The target is an acyl-CoA thioesterase from Legionella.

Target sequence: MFQIELQVRDYECDFQGIVNNANYLHYFEHARHTFLSTMDINFFEITQKEIYLVIYRTEIDYLVPLTYKDIFKVNVEFKRISNLRGTFHQKIMVNDAIYTKGVFFVTALNSKKKPISLDFINLNHV

Starting binder: GPPRPLWGARVIVDARLVRVDGEERAAVIVRVPADVDPDQAAEVGREASRDFRVPLDVTVEPLPQ

Structure prediction before any mutation:
């Protein structure tokens, strides 16, 4: 399972040291982009080639809050729903405990906003 | 009593077509349990909407039973 390790930064927290709820989306996004890079897919380069990987639905389970200076891992698994739609399944983990779960429903669009195949993300061994 | 914080809850954010005065437009719908603070939910929805390529109108609704 692909994962990255991060540490909470002070500017990501409120005055009590609790990570802002919206910032979890940034942790998940960074992990997704890093995951795609392992397959030679640079998110910004494909956008310049008019391949737009877009999210149309997000599901987040907020279980345990991250706090100032926590060290955590963000994992990434990609699953196909169809030729045109897929899901990124992600967890934020502290040690072996799940702190937050995210499911991101994605499609790829061309410059005319028409769906295109997700085969460029097709994974043999992730 | 005050609404409860987001922790312990599921948040669902998706785009929906809505009709306003006969005009169809996209909206970002945020769904949380009815007792969760809607301001915290809307904050998450606004951040998530950046990637939905829809107008920035965010509506919070209770999760279906």
């Amino acid at each position: 399972m692909f994962q990255i390790e991060l540490q909470v930064r002070d500017y990501e927290c409120d005055f009590q040291g609790i990570v802002n709820n919206a910032n979890y989306l940034h942790y998940f996004e960074h992990a997704r982009h890093t995951f795609l890079s392992t397959m030679d897919i640079n998110f910004f380069e494909i956008t310049q080639k008019e391949i737009y990987l877009v999210i149309y639905r997000t599901e987040i389970d907020y279980l345990v809050p991250l706090t100032y200076k926590d060290i955590f891992k963000v994992n990434v698994e990609f699953k196909r729903i169809s030729n045109l739609r897929g899901t990124f399944h992600q967890k934020i983990m502290v040690n072996d405990a799940i702190y937050t779960k995210g499911v991101f429903f994605v499609t790829a669009l061309n410059s005319k906003k028409k769906p295109i195949s997700l085969d460029f993300i097709n994974l043999n061994h992730v | 009593g005050p609404p409860r914080p987001l922790w312990g809850a599921r948040v669902i954010v998706d785009a929906r077509l809505v009709r306003v005065d006969g005009e169809e437009r996209a909206a970002v719908i945020v769904r949380v349990p009815a007792d969760v603070d809607p301001d915290q939910a809307a904050e998450v929805g606004r951040e998530a909407s950046r990637d939905f390529r829809v107008p920035l109108d965010v509506t919070v609704e209770p999760l279906p039973q």

Every structure and every effect on binding described here is a computational prediction, not a measurement.

## Variant 1

Once L6V, R31P and E47K are introduced, the binder is predicted to hold the target more loosely. In the binder's helix, Lys47 keeps the packing of Glu47 but loses its hydrogen bond to target His26. Val6 retains the old loop contacts, and Pro31 removes a positive charge near target Arg57. The lost bond or a proline within a strand could be responsible. The starting design remains the parent, the best design so far.

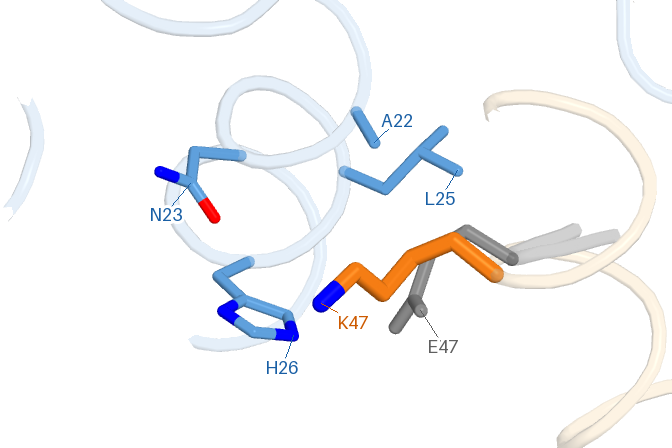
E47K beside target Ala22, Leu25 and His26, with the old side chain gray, the new one orange and target residues blue. The close-ups each come from a single predicted structure, whose polar contacts are dashed; the text follows the consensus of the predictions, so the two can differ.

## Variant 2

The computed effect of L6Y and E47N on binding is about neutral, and neither is kept. Binder Tyr6 lies against target Asn21 and Tyr62, as leucine does. Asn47 gives up target Leu25 and His26 but hydrogen-bonds to Asn21, which loses its bond to binder Trp7. Added packing by binder Val44 and Phe52 may help offset the losses.

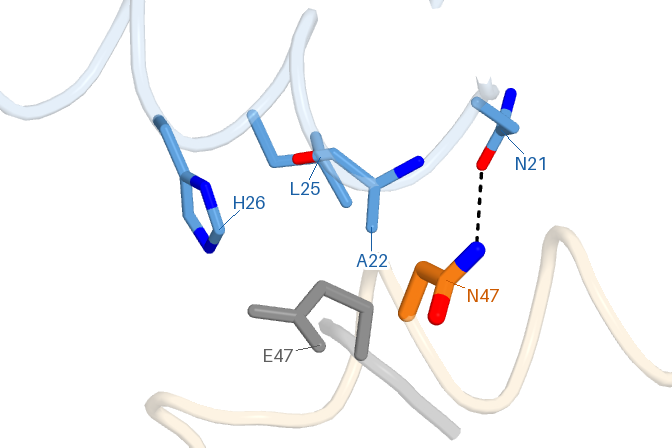
E47N with target Asn21, Ala22, Leu25 and His26.

## Variant 3

With I12V, V13I and D51S in place, predicted binding is stronger than for the parent. The conservative changes in the binder's first strand preserve packing against target Glu59 and backbone pairing with Thr58. Ser51 sacrifices packing against target Ile55 but removes a negative charge near Glu29, while binder Arg10 gains a salt bridge to target Glu59. Relief of repulsion is a plausible cause, though not isolated. All three mutations are carried forward.

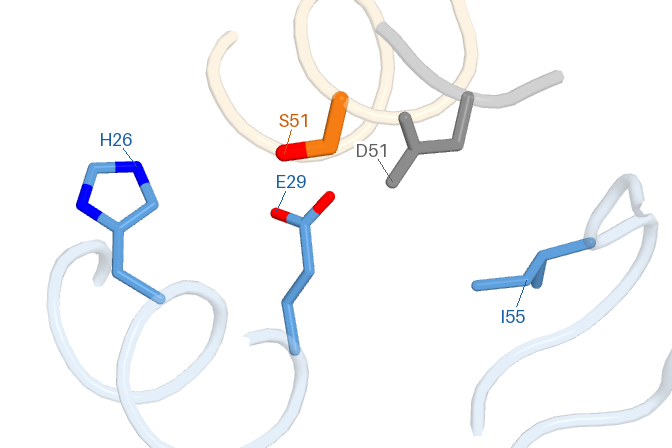
D51S with target His26, Glu29 and Ile55.

## Variant 4

For V11A, D14F and E47S, binding is expected to fall, so the parent stays. Each mutation removes an interaction: Ala11 no longer reaches target Tyr62, Phe14 touches target Arg57 without the salt bridge that aspartate makes, and Ser47 keeps only target Ala22. Binder Ala15 also loses its backbone hydrogen bond to target Tyr56. The cost cannot be divided among them.

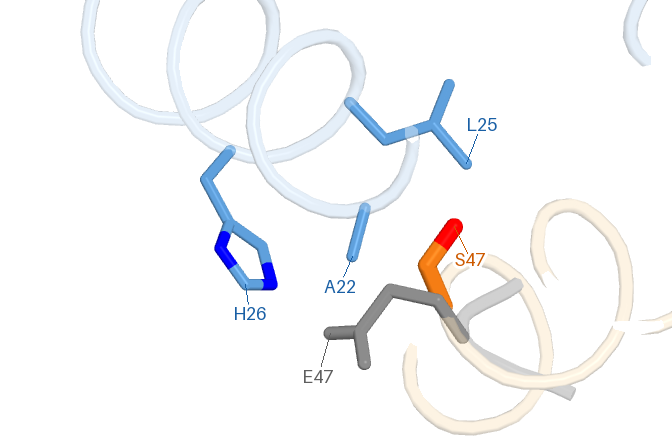
E47S with target Ala22, Leu25 and His26.

## Variant 5

Given L56P, the binder is predicted to grip more tightly. Position 56, in its third strand, makes no lasting target contact as either residue, but a salt bridge appears between binder Arg50 and target Glu29. Proline restricts the backbone and may act indirectly by adjusting how the helix sits. This variant becomes the parent.

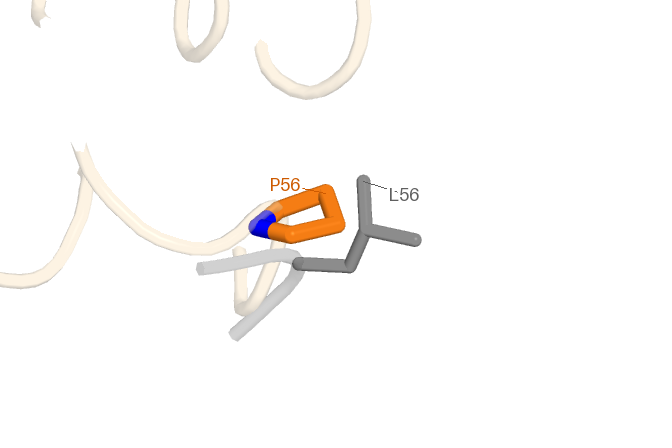
L56P, with no target residue near enough to be drawn.

## Variant 6

E47N alone has an unfavorable computed effect and is dropped. The parent's Glu47 spans Ala22, Leu25 and His26 on a target helix and hydrogen-bonds to His26. The shorter, neutral asparagine reaches only Ala22, suggesting that glutamate's reach and hydrogen bond matter. The same mutation is tolerated in variant 2, but alongside L6Y and in an earlier parent.

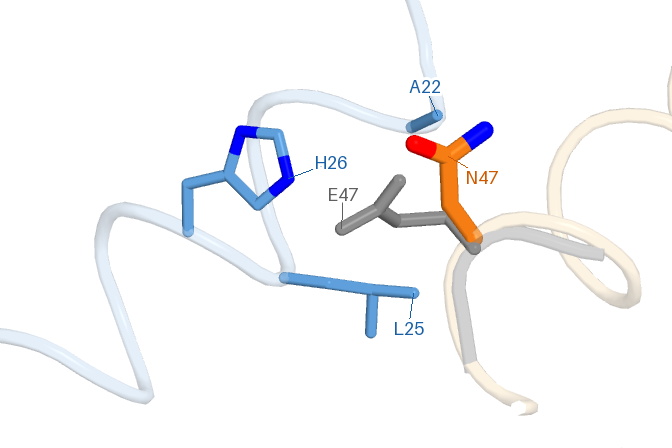
E47N beside target Ala22, Leu25 and His26.

## Variant 7

With R19E, modelled binding is about the same as for the parent, which is retained. Neither side chain engages the target steadily from this part of the first strand, which probably explains why charge reversal is tolerated. The backbone bond between binder Ala15 and target Tyr56 disappears without evident cost.

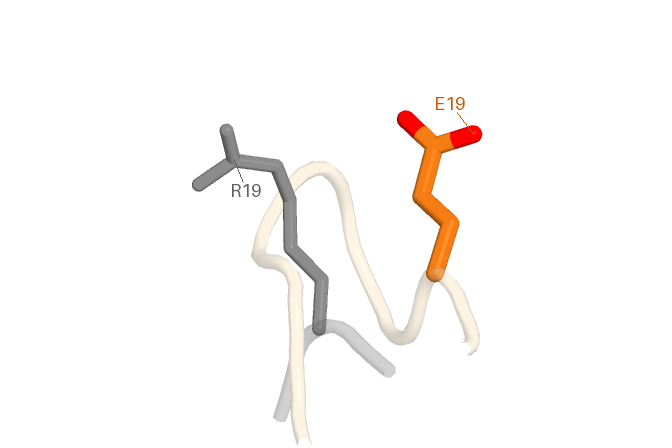
R19E, with no target residue close enough to show.

## Variant 8

For I13L, binding is expected to hold steady. Binder Leu13 preserves the backbone hydrogen bond to target Thr58 and adds packing against it, while binder Asp14 settles against target Arg57. Strand pairing seems to accommodate either hydrophobic isomer, and the extra contacts bring no clear benefit. Ile13 stays.

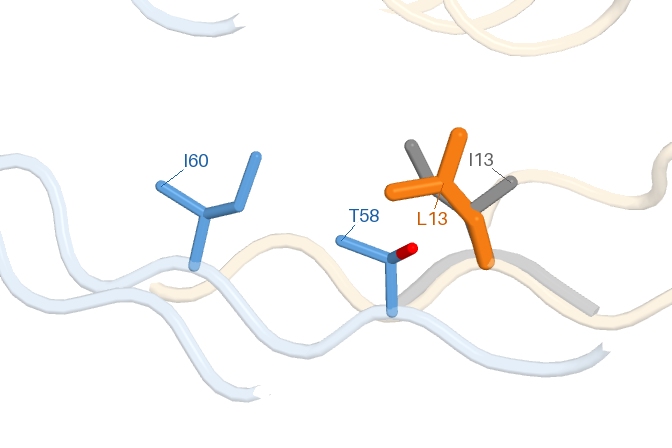
I13L with target Thr58 and Ile60.

## Variant 9

Once D14E and V44A are made, the binder is predicted to bind far more loosely, and both are discarded. Glu14 still forms the salt bridge to target Arg57. In the helix, Ala44 loses valine's packing against target Asn21 and only grazes Leu25 and Tyr62. An underfilled interface is a reasonable inference, but a penalty from the longer acid cannot be excluded.

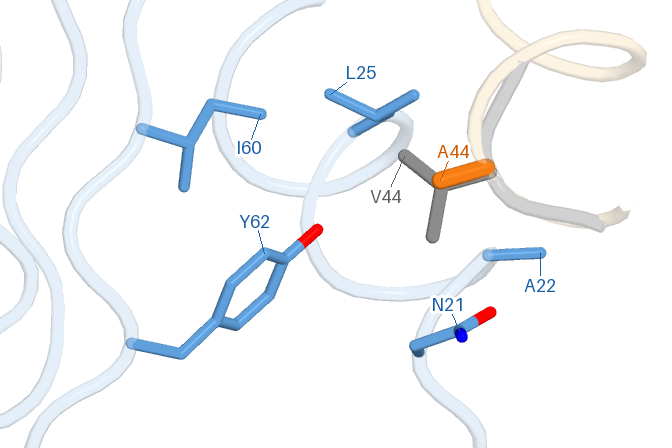
V44A with target Asn21, Leu25, Ile60 and Tyr62.

## Variant 10

The predicted effect of F52L and E61R is favorable, and both enter the parent. Binder Phe52 lies across target Ile55 through Thr58, whereas Leu52 rests on Val54. Arg61 has no stable target partner. Binder Ile13, Leu17 and Glu43 gain packing against target Thr58, Lys113 and Ala22, respectively, although binder Ser51 loses a backbone bond to target Ile55 and binder Arg53 leaves Val54. The smaller leucine may let the binder seat better, but neither mutation is tested alone.

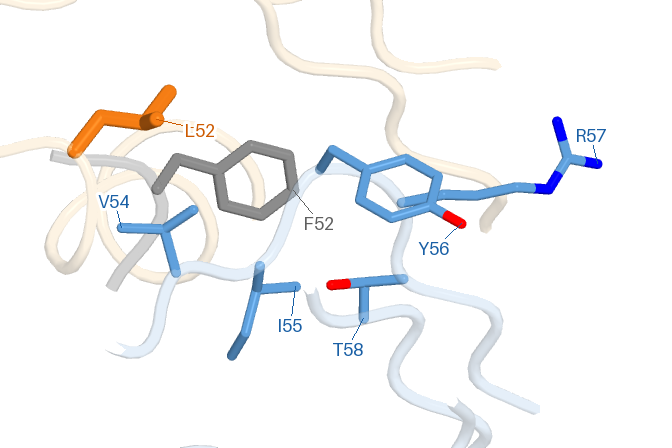
F52L beside the target strand from Val54 to Thr58.

## Variant 11

With G8W, I13E and D14R in place, predicted binding is far weaker, and the parent stands. No reliable bound arrangement emerges, so any explanation rests on the old contacts. Tryptophan may crowd the backbone pairing of Gly8 with target Tyr62, glutamate puts a charge where Ile13 meets target Thr58, and Arg14 would face the like charge of target Arg57.

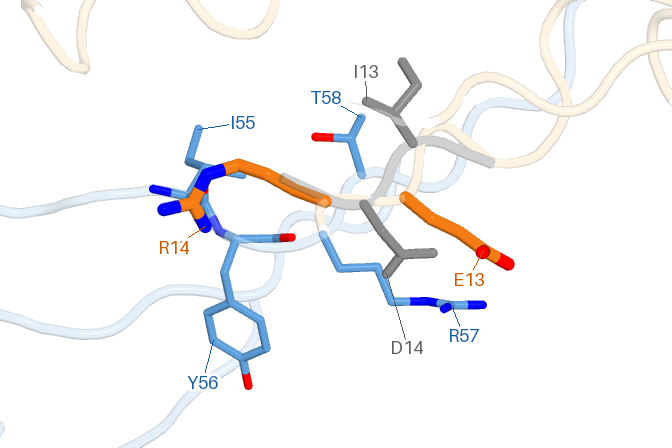
I13E and D14R overlaid on the parent's pose, near target Ile55, Tyr56, Arg57 and Thr58.

## Variant 12

For L6Q and R10N, little change in binding is expected, and neither is adopted. Binder Asn10 loses arginine's salt bridges to target Glu59 and Asp61, making a backbone hydrogen bond to Asp61 instead. The binder's loop rearranges: Gln6 meets target Leu63, and Trp7 leaves target Tyr24, Leu63 and Val64 while gaining Asn21. These new contacts may compensate for the missing charge pairs.

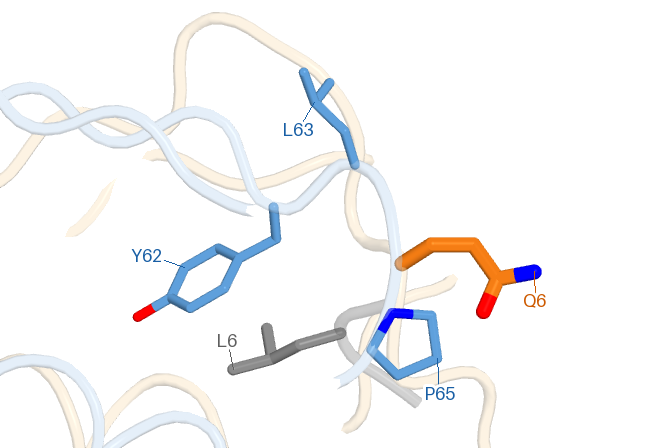
L6Q near target Tyr62, Leu63 and Pro65, with the parent overlaid on the variant's pose.

## Variant 13

Carrying R10N alone, the binder is predicted to bind much more loosely, so Arg10 stays. Asn10 merely brushes target Ile60 and Asp61, and the salt bridges are gone, as is the hydrogen bond from binder Gln40 to target Asn21. A long, positive side chain evidently suits this acidic patch. Comparison with variant 12 suggests that L6Q masks the loss there.

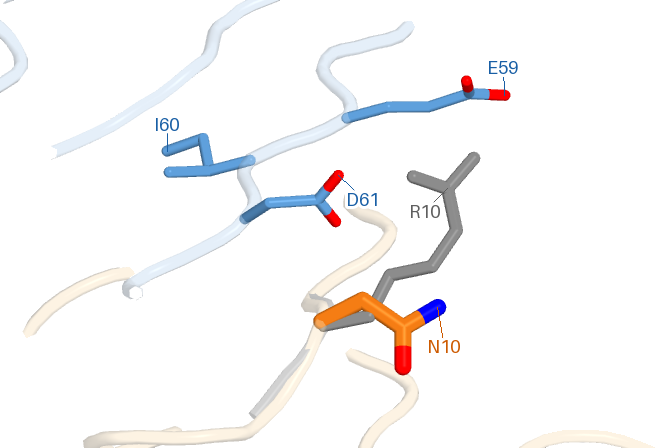
R10N with target Glu59, Ile60 and Asp61.

## Variant 14

A48G has essentially no computed effect on binding and is not kept. Alanine and glycine at this binder helix position both make only glancing contact with target Leu25, Ile55 and Thr58. The methyl group appears to contribute little to recognition.

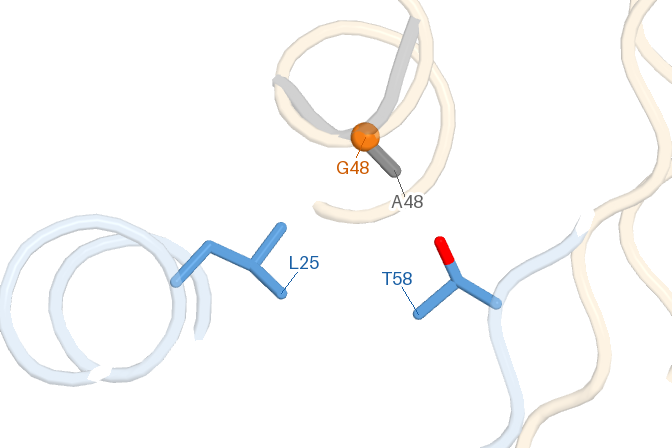
A48G with target Leu25 and Thr58.

## Variant 15

With R10A and D14N, modelled binding is far weaker than for the parent, which is retained. Ala10 cannot pair with target Glu59 and Asp61, and Asn14, similar to aspartate in size but neutral, loses the salt bridge to target Arg57. Binder Ser51 and Leu52 gain contacts with target Ile55, apparently too little to replace the strand's charge complementarity. The share due to D14N is unresolved.

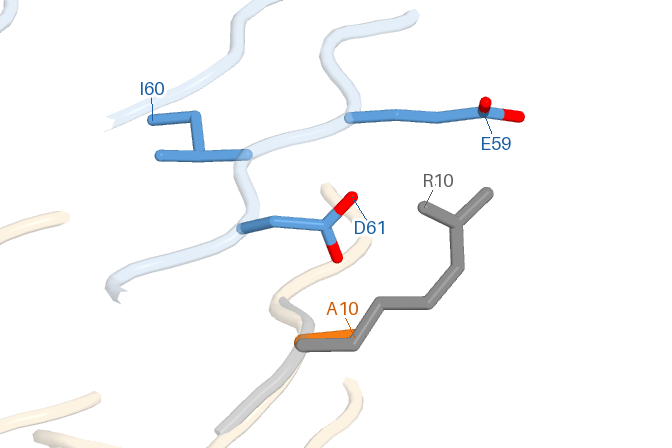
R10A with target Glu59, Ile60 and Asp61.

## Variant 16

For W7D and Q40A, binding is expected to stay level, and the parent is unchanged. Binder Trp7 covers target Tyr24 and Tyr62 through Pro65, whereas Asp7 touches only Pro65. Ala40 loses glutamine's hydrogen bond to target Asn21. Although binder Val44 gains target Ala22, the contacts do not explain why such losses are tolerated.

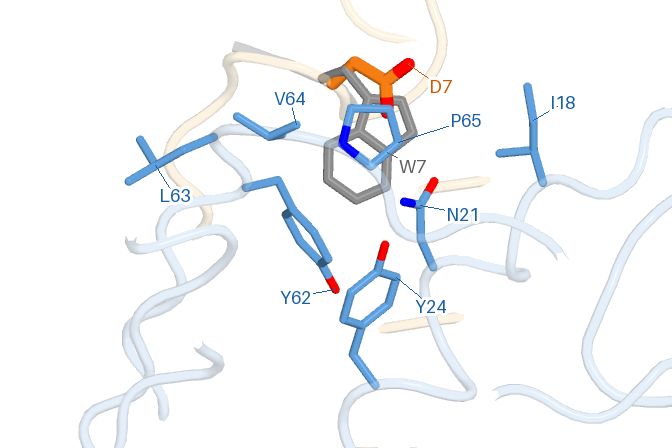
W7D with target Tyr24, Tyr62, Leu63, Val64 and Pro65.

## Variant 17

Once L6F is introduced, the binder is predicted to bind much as before. Phe6 rests against the same target residues as leucine, Asn21 and Tyr62, so an aromatic ring seems to offer this loop nothing extra. Target Ala22 exchanges contact with binder Glu47 for contact with binder Val44. Leu6 is retained.

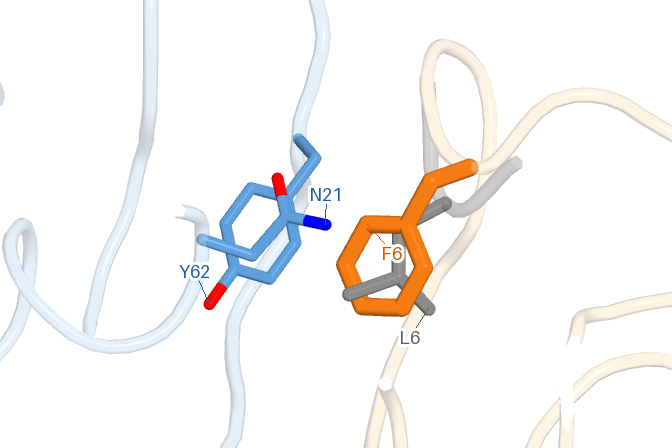
L6F with target Asn21 and Tyr62.

## Variant 18

The computed effect of W7Y, I13F and L17E is strongly unfavorable, and none is kept. Tyr7 hydrogen-bonds to target Asn21, Tyr24 and the Val19 backbone, and Phe13 adds packing against target Ile60. Glu17, however, loses leucine's contact with target Lys113 and forms no salt bridge in return. That loss, crowding by the phenyl ring or the cost of burying polar groups might outweigh the gains.

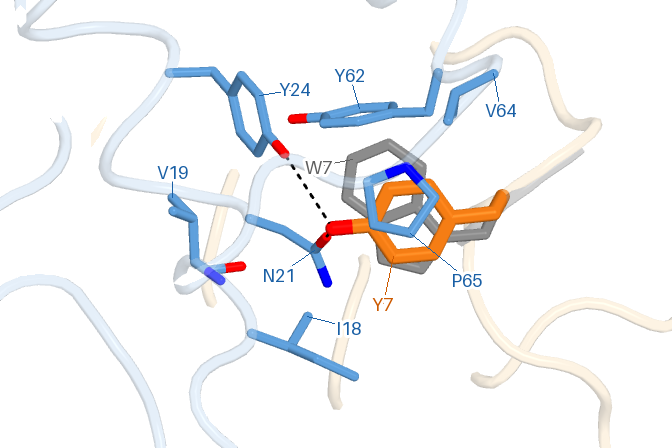
W7Y with target Val19, Asn21, Tyr24 and Tyr62.

## Variant 19

With A9I and V44I in place, predicted binding roughly matches the parent's, and neither is carried forward. Ile9 keeps its backbone bond to target Tyr62 and adds packing there, while Ile44 extends from target Asn21 to Ala22 and Tyr62. Binder Leu6 loses contact with that tyrosine, so the added bulk may simply redistribute packing.

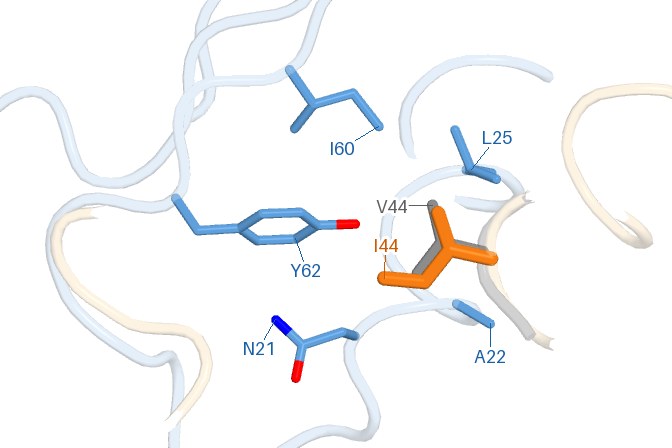
V44I with target Asn21, Ala22 and Tyr62.

## What the target favors

The best design overall is variant 10, which carries I12V, V13I, D51S, F52L, L56P and E61R. Its interface is modelled with confidence, and its predicted binding is far better than that of the starting design.

Final binder: GPPRPLWGARVVIDARLVRVDGEERAAVIVRVPADVDPDQAAEVGREASRSLRVPPDVTVRPLPQ

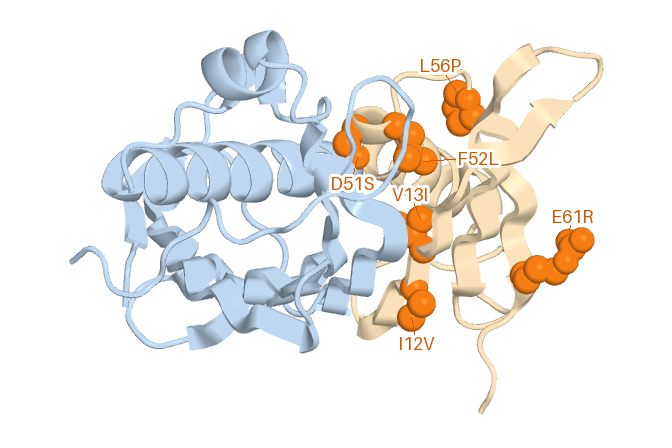
The final complex, with the target pale blue, the binder pale orange and side chains that differ from the start as orange spheres.

The predictions favor a binder strand, residues 8 to 15, that pairs its backbone with the target strand from Tyr56 to Tyr62 and complements its charges. The clearest side-chain preference is binder Arg10, opposite target Glu59 and Asp61. Binder Asp14, opposite target Arg57, is also worth keeping: every variant replacing it fares worse, though always with other mutations present. Isoleucine or leucine suits binder position 13.

On the binder's helix, the predictions favor Glu47 reaching target His26, and valine or isoleucine at position 44 against target Asn21. Near target Glu29, the better designs have a neutral Ser51 and a salt bridge from Arg50, along with leucine at 52 and, away from the interface, proline at 56. Binder loop positions 6 and 7 appear more permissive than their contacts suggest.

The changes to avoid are removing the strand's complementary charges and shortening Glu47. Combined mutations also argue, less directly, against shrinking binder Val11 or Val44, adding bulk at 8 or 13, and placing acids at 13 or 17. Extra contacts alone do not ensure stronger predicted binding.